A tryptophan sat at one edge of the binding site on this target, a DUF2247 family protein from Carnobacterium, offering a broad aromatic face to any partner. The rest of the site was largely acidic, with aspartates and glutamates surrounding a small hydrophobic patch. The binder was a 64-residue miniprotein that met this surface with two helices. Every structure and every effect on binding described here was predicted by computer, and none was measured.

Target sequence: MKLKNVKLTNIRYNWSTIYVGIEEGYFDETVLTDYAIELMEKGEDSDFINELAWGISKDELPEVMLNIKISYLPEIDETKFEWSFENEKLRYVYLSNLKNESKDNQELLNGITQFYDNHNYPEDMIPFINYMPQDSPSNENDMLKKFNEFLKIEKEKLLG

Starting binder: NLLDIDYSGLSDDEKEALKKVLTKMQKELDKLQKAVKASGGSPAIAQAIFDMMITIAKAPRMLD

Backbone model:
Amino acid sequence: MKLKNVKLTNIRYNWSTIYVGIEEGYFDETVLTDYAIELMEKGEDSDFINELAWGISKDELPEVMLNIKISYLPEIDETKFEWSFENEKLRYVYLSNLKNESKDNQELLNGITQFYDNHNYPEDMIPFINYMPQDSPSNENDMLKKFNEFLKIEKEKLLG
Amino acid sequence: NLLDIDYSGLSDDEKEALKKVLTKMQKELDKLQKAVKASGGSPAIAQAIFDMMITIAKAPRMLD
Repeated sequence: MKLKNVKLTNIRYNWSTIYVGIEEGYFDETVLTDYAIELMEKGEDSDFINELAWGISKDELPEVMLNIKISYLPEIDETKFEWSFENEKLRYVYLSNLKNESKDNQELLNGITQFYDNHNYPEDMIPFINYMPQDSPSNENDMLKKFNEFLKIEKEKLLG
Repeated sequence: NLLDIDYSGLSDDEKEALKKVLTKMQKELDKLQKAVKASGGSPAIAQAIFDMMITIAKAPRMLD
């Protein structure tokens, strides 16, 4: 996923979103260059930001992540709630892009199931996972209705 | 404007050479801006250099 995918959703993002997104595997290092350019466009002029805008290598990423944490996120280790909020935001962004990019309902449901399998089996996604037992008979349309309601609820939490 | 140029006619080798030139320009613009600020130079000149740094940073994205 790229920074442009987050921008398409109109969901707010900051250093917390970028940091958590890299650590949770939503972004690669190129998100830092894209975000640094955006910050420069907003008037941020520092050696650190300007250097990120030039591009960084994978070898530089651990040091850059430490500097982001120290400089912009000093309390990130003190609050589990902030991490969970950013992780749910990134999930919403990913699944919203998946919905818009999927050609049909089967491709969408398969992509949702792949996300579930790759992201430690989130309990709140079970109602629309096609291989999971359901409390009542469920079809493709019923799972998609549950998924769309899930996205609506998640978006409302993010807008707050 | 570098962002309005059509780069689709360049080979992969030409695109790579252009990216290297743009990175070198970025570093030289950063040095120039610092020199202007340190000399007590015009804030308008320092801002113009910063705006060029933004444009040069964005141009490699158009080669991808």

In the starting model, the binder's first helix laid Gln26, Lys27 and Asp30 against that tryptophan, Trp54. Further along, Gln33 and Lys37 reached the target's Asp45, and Lys34 paired with its Asp47. The second helix covered the target's Ile37 and Met40 with Phe50, Ile54 and Ala57, while Lys58 and Arg61 formed salt bridges to the target's Glu41 and Asp34. Each mutant was built from the running best and compared with it, beginning with this design.

Lys27Arg, in the first helix, left predicted binding essentially unchanged. Arginine lay against the target's Trp54 just as lysine had. Both have long, positively charged side chains that can rest on an aromatic ring, so the exchange apparently offered nothing new, and lysine stayed.

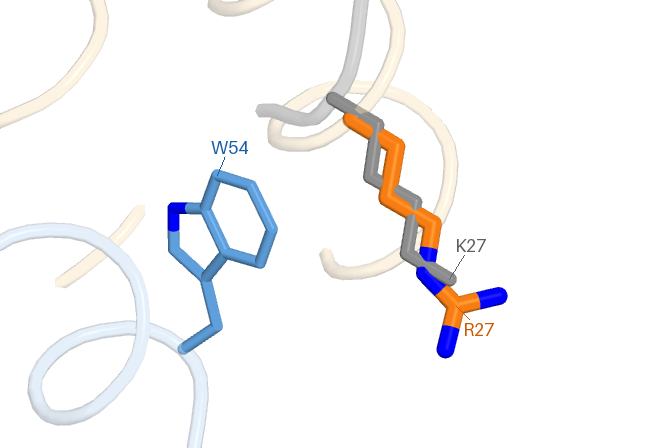
Lys27Arg beside target Trp54, with the old side chain in gray, the new one in orange and the target in blue. These views use one predicted model apiece and draw its polar contacts as dashes; the description keeps to bonds found in a majority of the models.

Phe50Leu, in the second helix, was predicted to weaken binding greatly. The phenylalanine had rested on the target's Met40 and Asp45, and with leucine the binder could no longer be placed reliably. Leucine is hydrophobic too, which suggests that the size or flat shape of the ring mattered here.

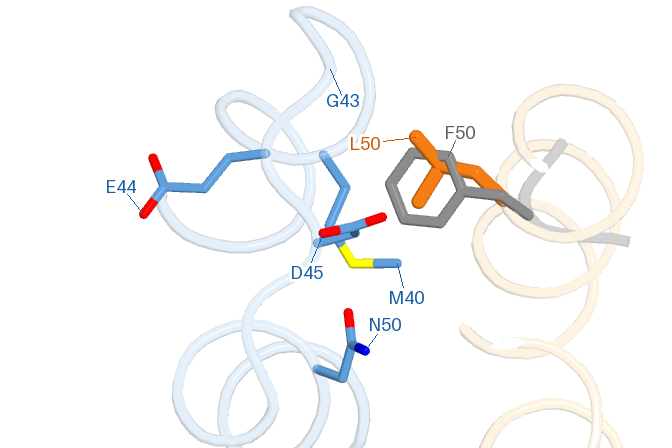
Phe50Leu with target Met40, Gly43, Glu44, Asp45 and Asn50.

A mutant combining Gln26Asn, Lys27Ser and Ile54His was predicted to bind more weakly. The first two mutations shortened side chains that had touched the target's Trp54, and the third put a polar ring where isoleucine had met its Met40 and Glu41. Any of these could have been costly, but the modelled complex was too uncertain to say which.

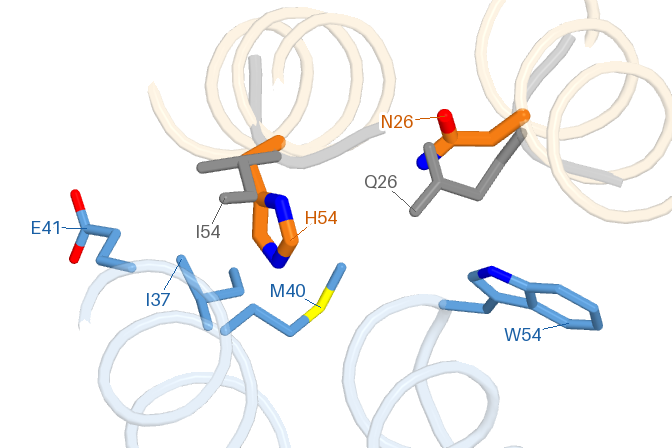
Ile54His and Gln26Asn, laid onto the earlier design's pose, with target Ile37, Met40, Glu41 and Trp54.

With Asp30Tyr, in the first helix, predicted binding improved. The aspartate had touched the target's Trp54 while holding its negative charge close to that of the target's Asp47. Tyrosine instead made a hydrogen bond to Asp47 and settled against Asp47, Asn50 and Trp54, so it probably both relieved repulsion and filled the space better. Elsewhere, the binder's Phe50 gained contact with target Glu44, while Gln33 lost its hydrogen bond to target Asp45 and Met53 drew away from target Asn50. This mutant became the running best.

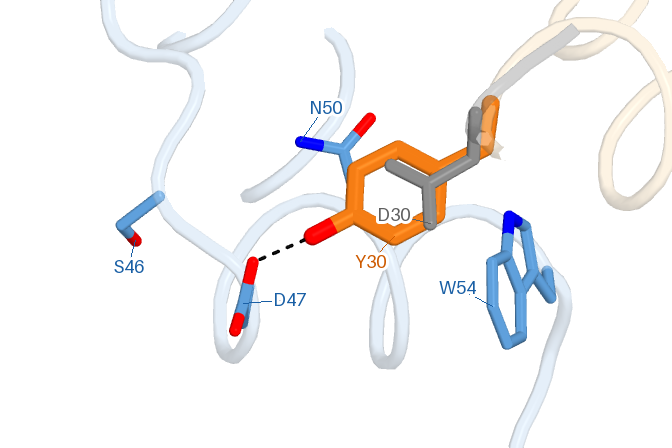
Asp30Tyr with target Ser46, Asp47, Asn50 and Trp54.

Phe50Leu, Ala57Leu and Arg61Met, made together in the second helix, sharply reduced predicted binding. They removed the ring beside the target's Met40, added bulk against its Ile37 and took away the charge paired with its Asp34. No dependable arrangement of the two proteins emerged. Phe50Leu had already been damaging alone, so the result said little about the other two mutations.

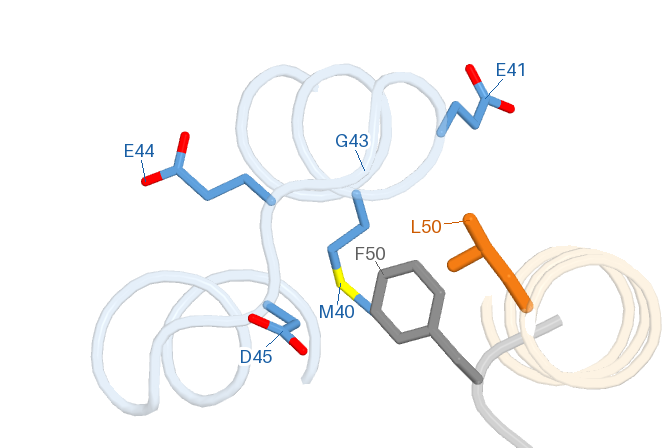
Phe50Leu with target Met40, Glu41, Gly43, Glu44 and Asp45.

The mutant carrying Gln26Leu, Lys34Tyr and Arg61Tyr was predicted to bind far more weakly. In the running best, Gln26 donated a hydrogen bond to the backbone of target Ala53, and Lys34 and Arg61 paired with target Asp47 and Asp34, respectively. The mutant's own contacts could not be trusted. Giving up positive charges against an acidic surface was a plausible cause, though no single mutation could be blamed.

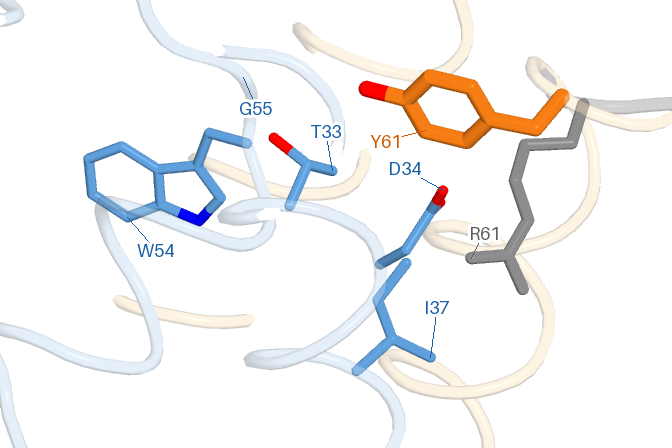
Arg61Tyr, overlaid on the earlier design's pose, with target Thr33, Asp34, Ile37 and Trp54.

Lys58Phe, in the second helix, caused a large drop in predicted binding. The lysine had done two jobs, with its hydrocarbon stem lying along the target's Ile37 and Glu41 and its charged tip forming a salt bridge to Glu41. Phenylalanine can supply hydrophobic surface but no charge, and it is much less flexible, which may be why the model found no clear way to dock this mutant.

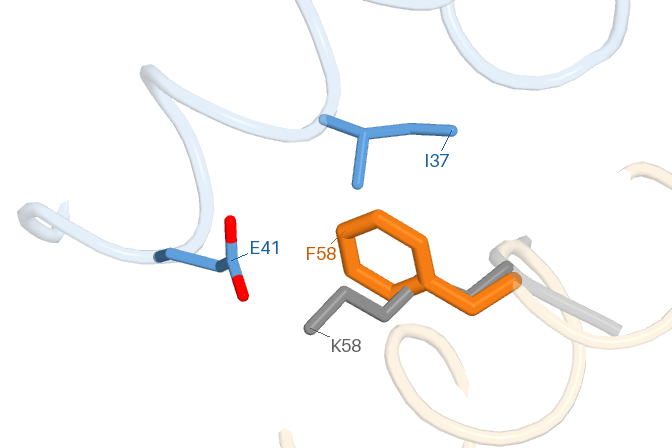
Lys58Phe, set on the earlier design's pose, with target Ile37 and Glu41.

Reversing a charge on the same helix with Arg61Glu was predicted to weaken binding severely. The arginine's salt bridge to target Asp34 was no longer possible, and the binder's position became uncertain. A glutamate here would presumably repel the very group that arginine had attracted.

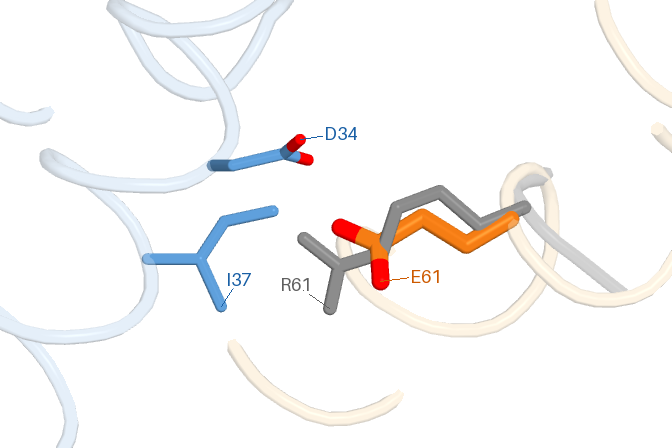
Arg61Glu, superimposed on the earlier design's pose, with target Asp34 and Ile37.

The Pro60Lys mutant was predicted to bind much more tightly. Proline, late in the second helix, had made no lasting contact with the target, whereas lysine reached over to form a hydrogen bond with the backbone of target Trp54. Proline also lacks the backbone hydrogen that helps hold a helix together, so replacing it may have steadied this stretch. The gain came even though the binder's Arg61 now sat near a like charge, the target's Lys2. Lys60 joined Tyr30 in the running best.

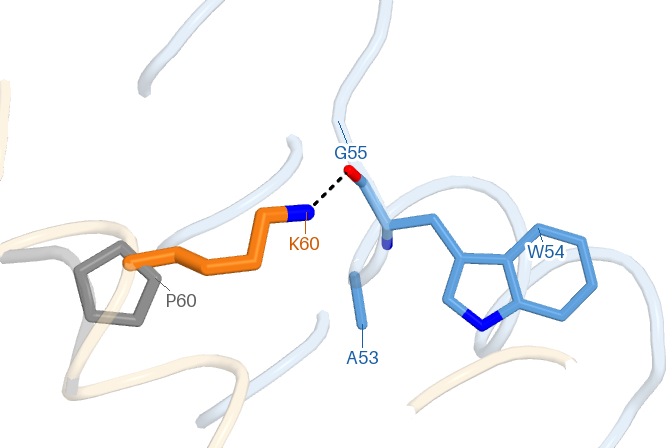
Pro60Lys with target Ala53, Trp54 and Gly55.

Met53Gln, in the second helix, made no appreciable difference to predicted binding. Methionine had been leaning on the target's Met40, while glutamine only grazed Met40 and Asn50, and the binder's Phe50 lost its contact with target Glu44. The methionine's packing therefore seemed to contribute little. The mutation was not kept.

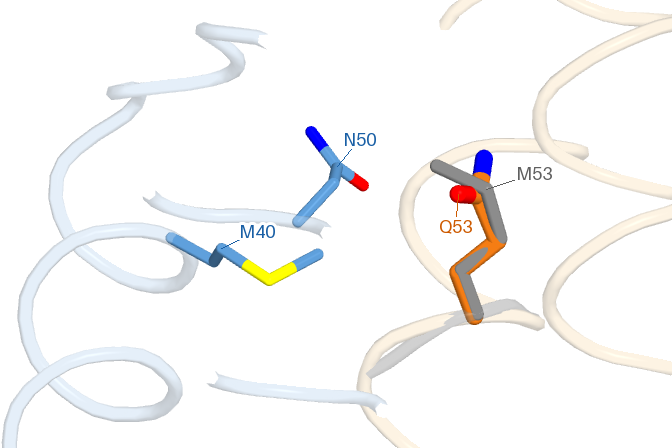
Met53Gln with target Met40 and Asn50.

Predicted binding fell steeply with Ile54Phe, one position along. Isoleucine had fitted against the target's Met40 and Glu41, and the mutant gave no convincing complex. The likely difficulty was shape, since a large, rigid ring may not fit a space that suits a compact, branched side chain.

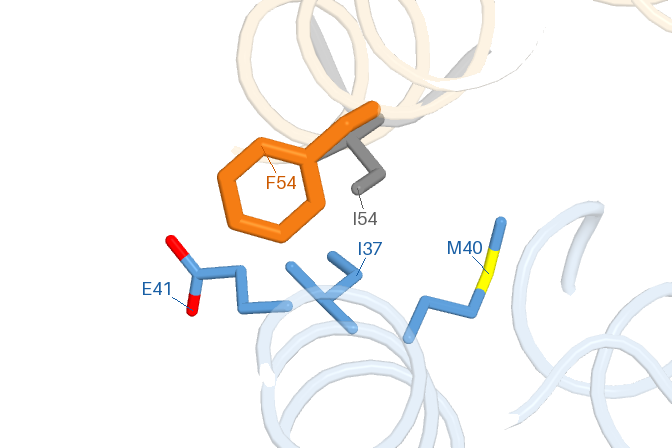
Ile54Phe, laid onto the earlier design's pose, with target Ile37, Met40 and Glu41.

Lys58Glu was predicted to weaken binding by a wide margin. It put a negative charge where lysine had paired with the target's Glu41, and the binder no longer had a well-defined place on the target. Taken with Lys58Phe, this pointed to a need for positive charge at position 58.

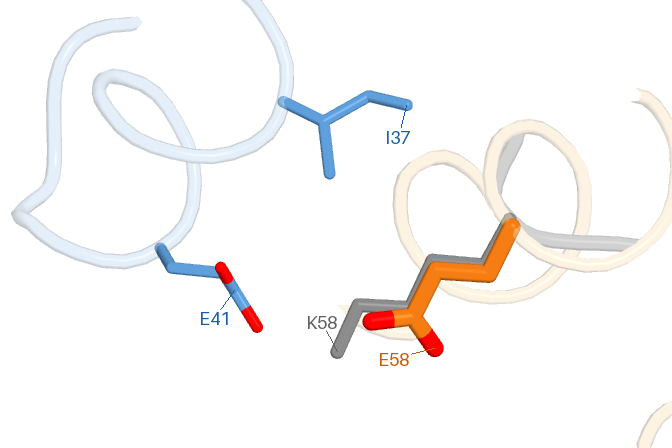
Lys58Glu, overlaid on the earlier design's pose, with target Ile37 and Glu41.

In the first helix, Thr23Ala reduced predicted binding. Threonine had only brushed the target's Trp54, and alanine made no consistent contact, so the direct change hardly explained the result. However, the binder's Gln26 also lost its hydrogen bond to the backbone of target Ala53, and Phe50 slipped off target Glu44. The threonine may have helped to seat the binder so that other residues could reach their partners.

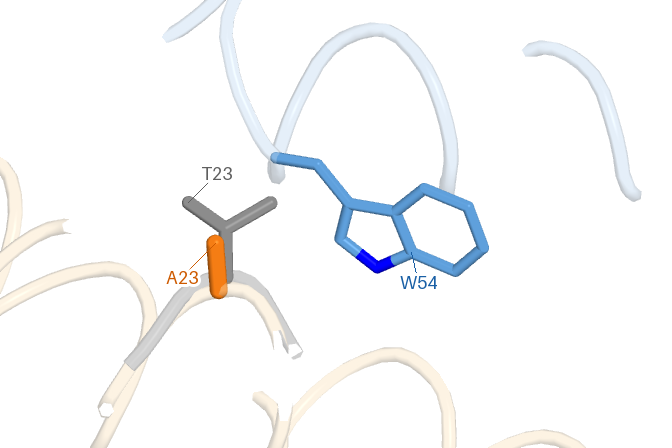
Thr23Ala beside target Trp54.

After Tyr30His, predicted binding was about the same. Histidine reproduced the tyrosine's hydrogen bond to target Asp47 and its packing against Asp47, Asn50 and Trp54. The binder's Arg61 also moved away from target Lys2, with no evident net benefit. Position 30 appeared to accept either aromatic ring with a hydrogen bond donor, and tyrosine remained in the running best.

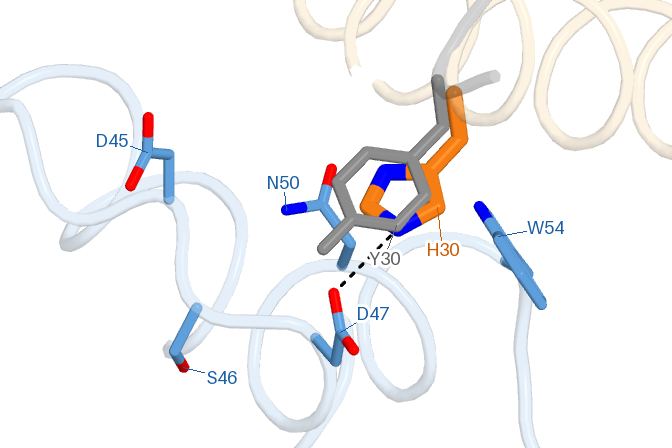
Tyr30His with target Asp47, Asn50 and Trp54 among the surrounding residues.

Together, Gln26Asp, Ile54Val and Arg61Lys greatly reduced predicted binding. Asp26 still touched the target's Trp54 but made no hydrogen bond to the backbone of Ala53. Val54 kept contact with target Met40 and lost Glu41. Lys61 preserved the salt bridge to target Asp34, but lay against Ile37 in place of the arginine's packing on Thr30, Thr33 and Asp34. Several modest losses may have added up, although their separate shares were unknown.

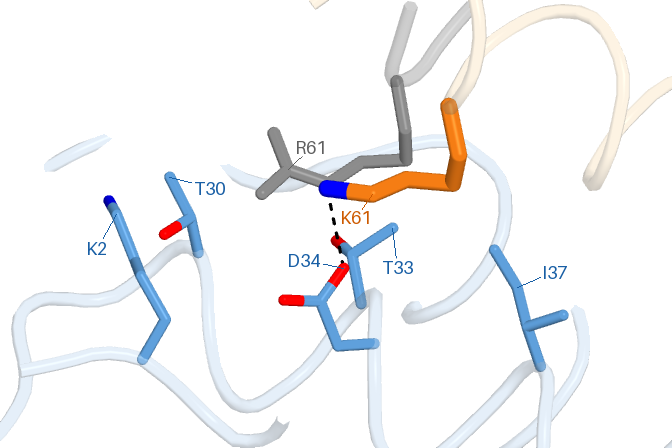
Arg61Lys with target Lys2, Thr30, Thr33, Asp34 and Ile37.

The single mutant Arg61Asn was predicted to bind more weakly. Asparagine managed a hydrogen bond to the target's Asp34, but the salt bridge was gone, along with the packing on its Thr30, Thr33 and Asp34. A short, neutral side chain seemed able to do only part of the arginine's work.

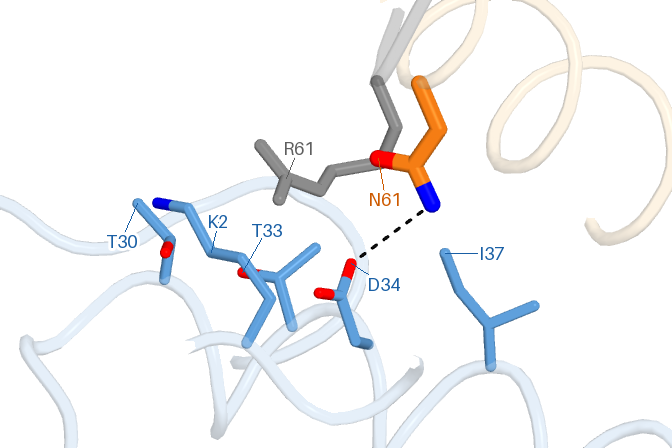
Arg61Asn with target Lys2, Thr30, Thr33, Asp34 and Ile37.

The combination of Gln33Lys, Met53Gln and Leu63Met was predicted to strengthen binding. In the first helix, Gln33 had scarcely reached the target's Asp45, and lysine formed a salt bridge with it. Gln53 traded the methionine's contact with target Met40 for a hydrogen bond to target Asn50, while position 63 had no stable contact before or after. Because Met53Gln alone had been neutral, the new salt bridge was the most plausible source of the gain, but Gln33Lys was never tested by itself. All three mutations were kept.

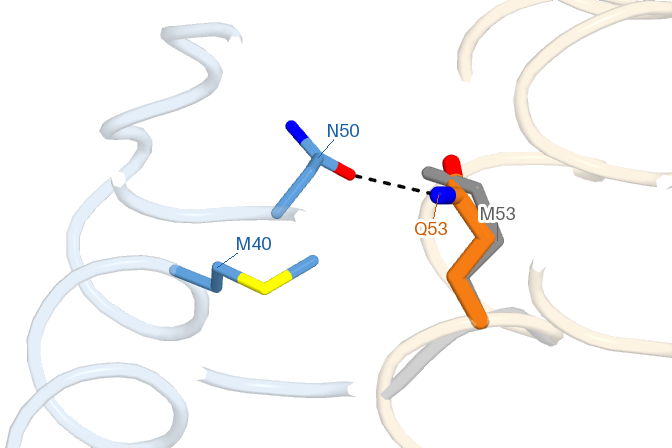
Met53Gln, from the triple mutant, with target Met40 and Asn50.

That mutant was the best design overall. It carried Asp30Tyr, Gln33Lys, Met53Gln, Pro60Lys and Leu63Met, and it was predicted to bind far more tightly than the starting binder, with a confidently modelled interface.

Final binder: NLLDIDYSGLSDDEKEALKKVLTKMQKELYKLKKAVKASGGSPAIAQAIFDMQITIAKAKRMMD

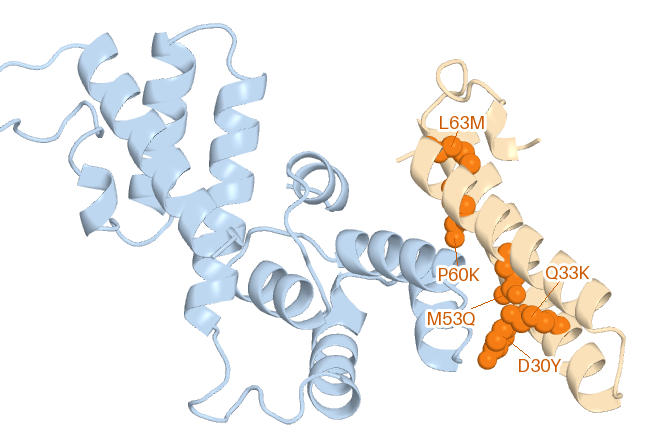
The final complex, with the target in pale blue, the binder in pale orange and the side chains that differ from the start as orange spheres.

Against this target, the predictions favored long, positively charged side chains facing the acidic residues. The binder's Lys58 paired with target Glu41 and its Arg61 with target Asp34, and every single mutation tried at those positions reduced predicted binding. On the first helix, Lys33 and Lys37 both paired with target Asp45. Over the hydrophobic patch of target Ile37 and Met40, the models preferred a close match in shape, with an aromatic ring at binder position 50 and a branched isoleucine at 54, alongside a small alanine at 57 that was never varied alone.

Around the target's Trp54, the predictions favored a mix of packing and hydrogen bonds. That meant tyrosine or histidine at binder position 30 to engage target Asp47, and lysine in place of proline at 60 to reach the target's backbone, with Gln26 and Thr23 retained nearby. Position 27 tolerated lysine or arginine, and position 53 methionine or glutamine. The choices to avoid, by these predictions, were acidic side chains at 30, 58 or 61, phenylalanine at 54 or 58, and the smaller replacements tried for Thr23, Phe50 and Arg61.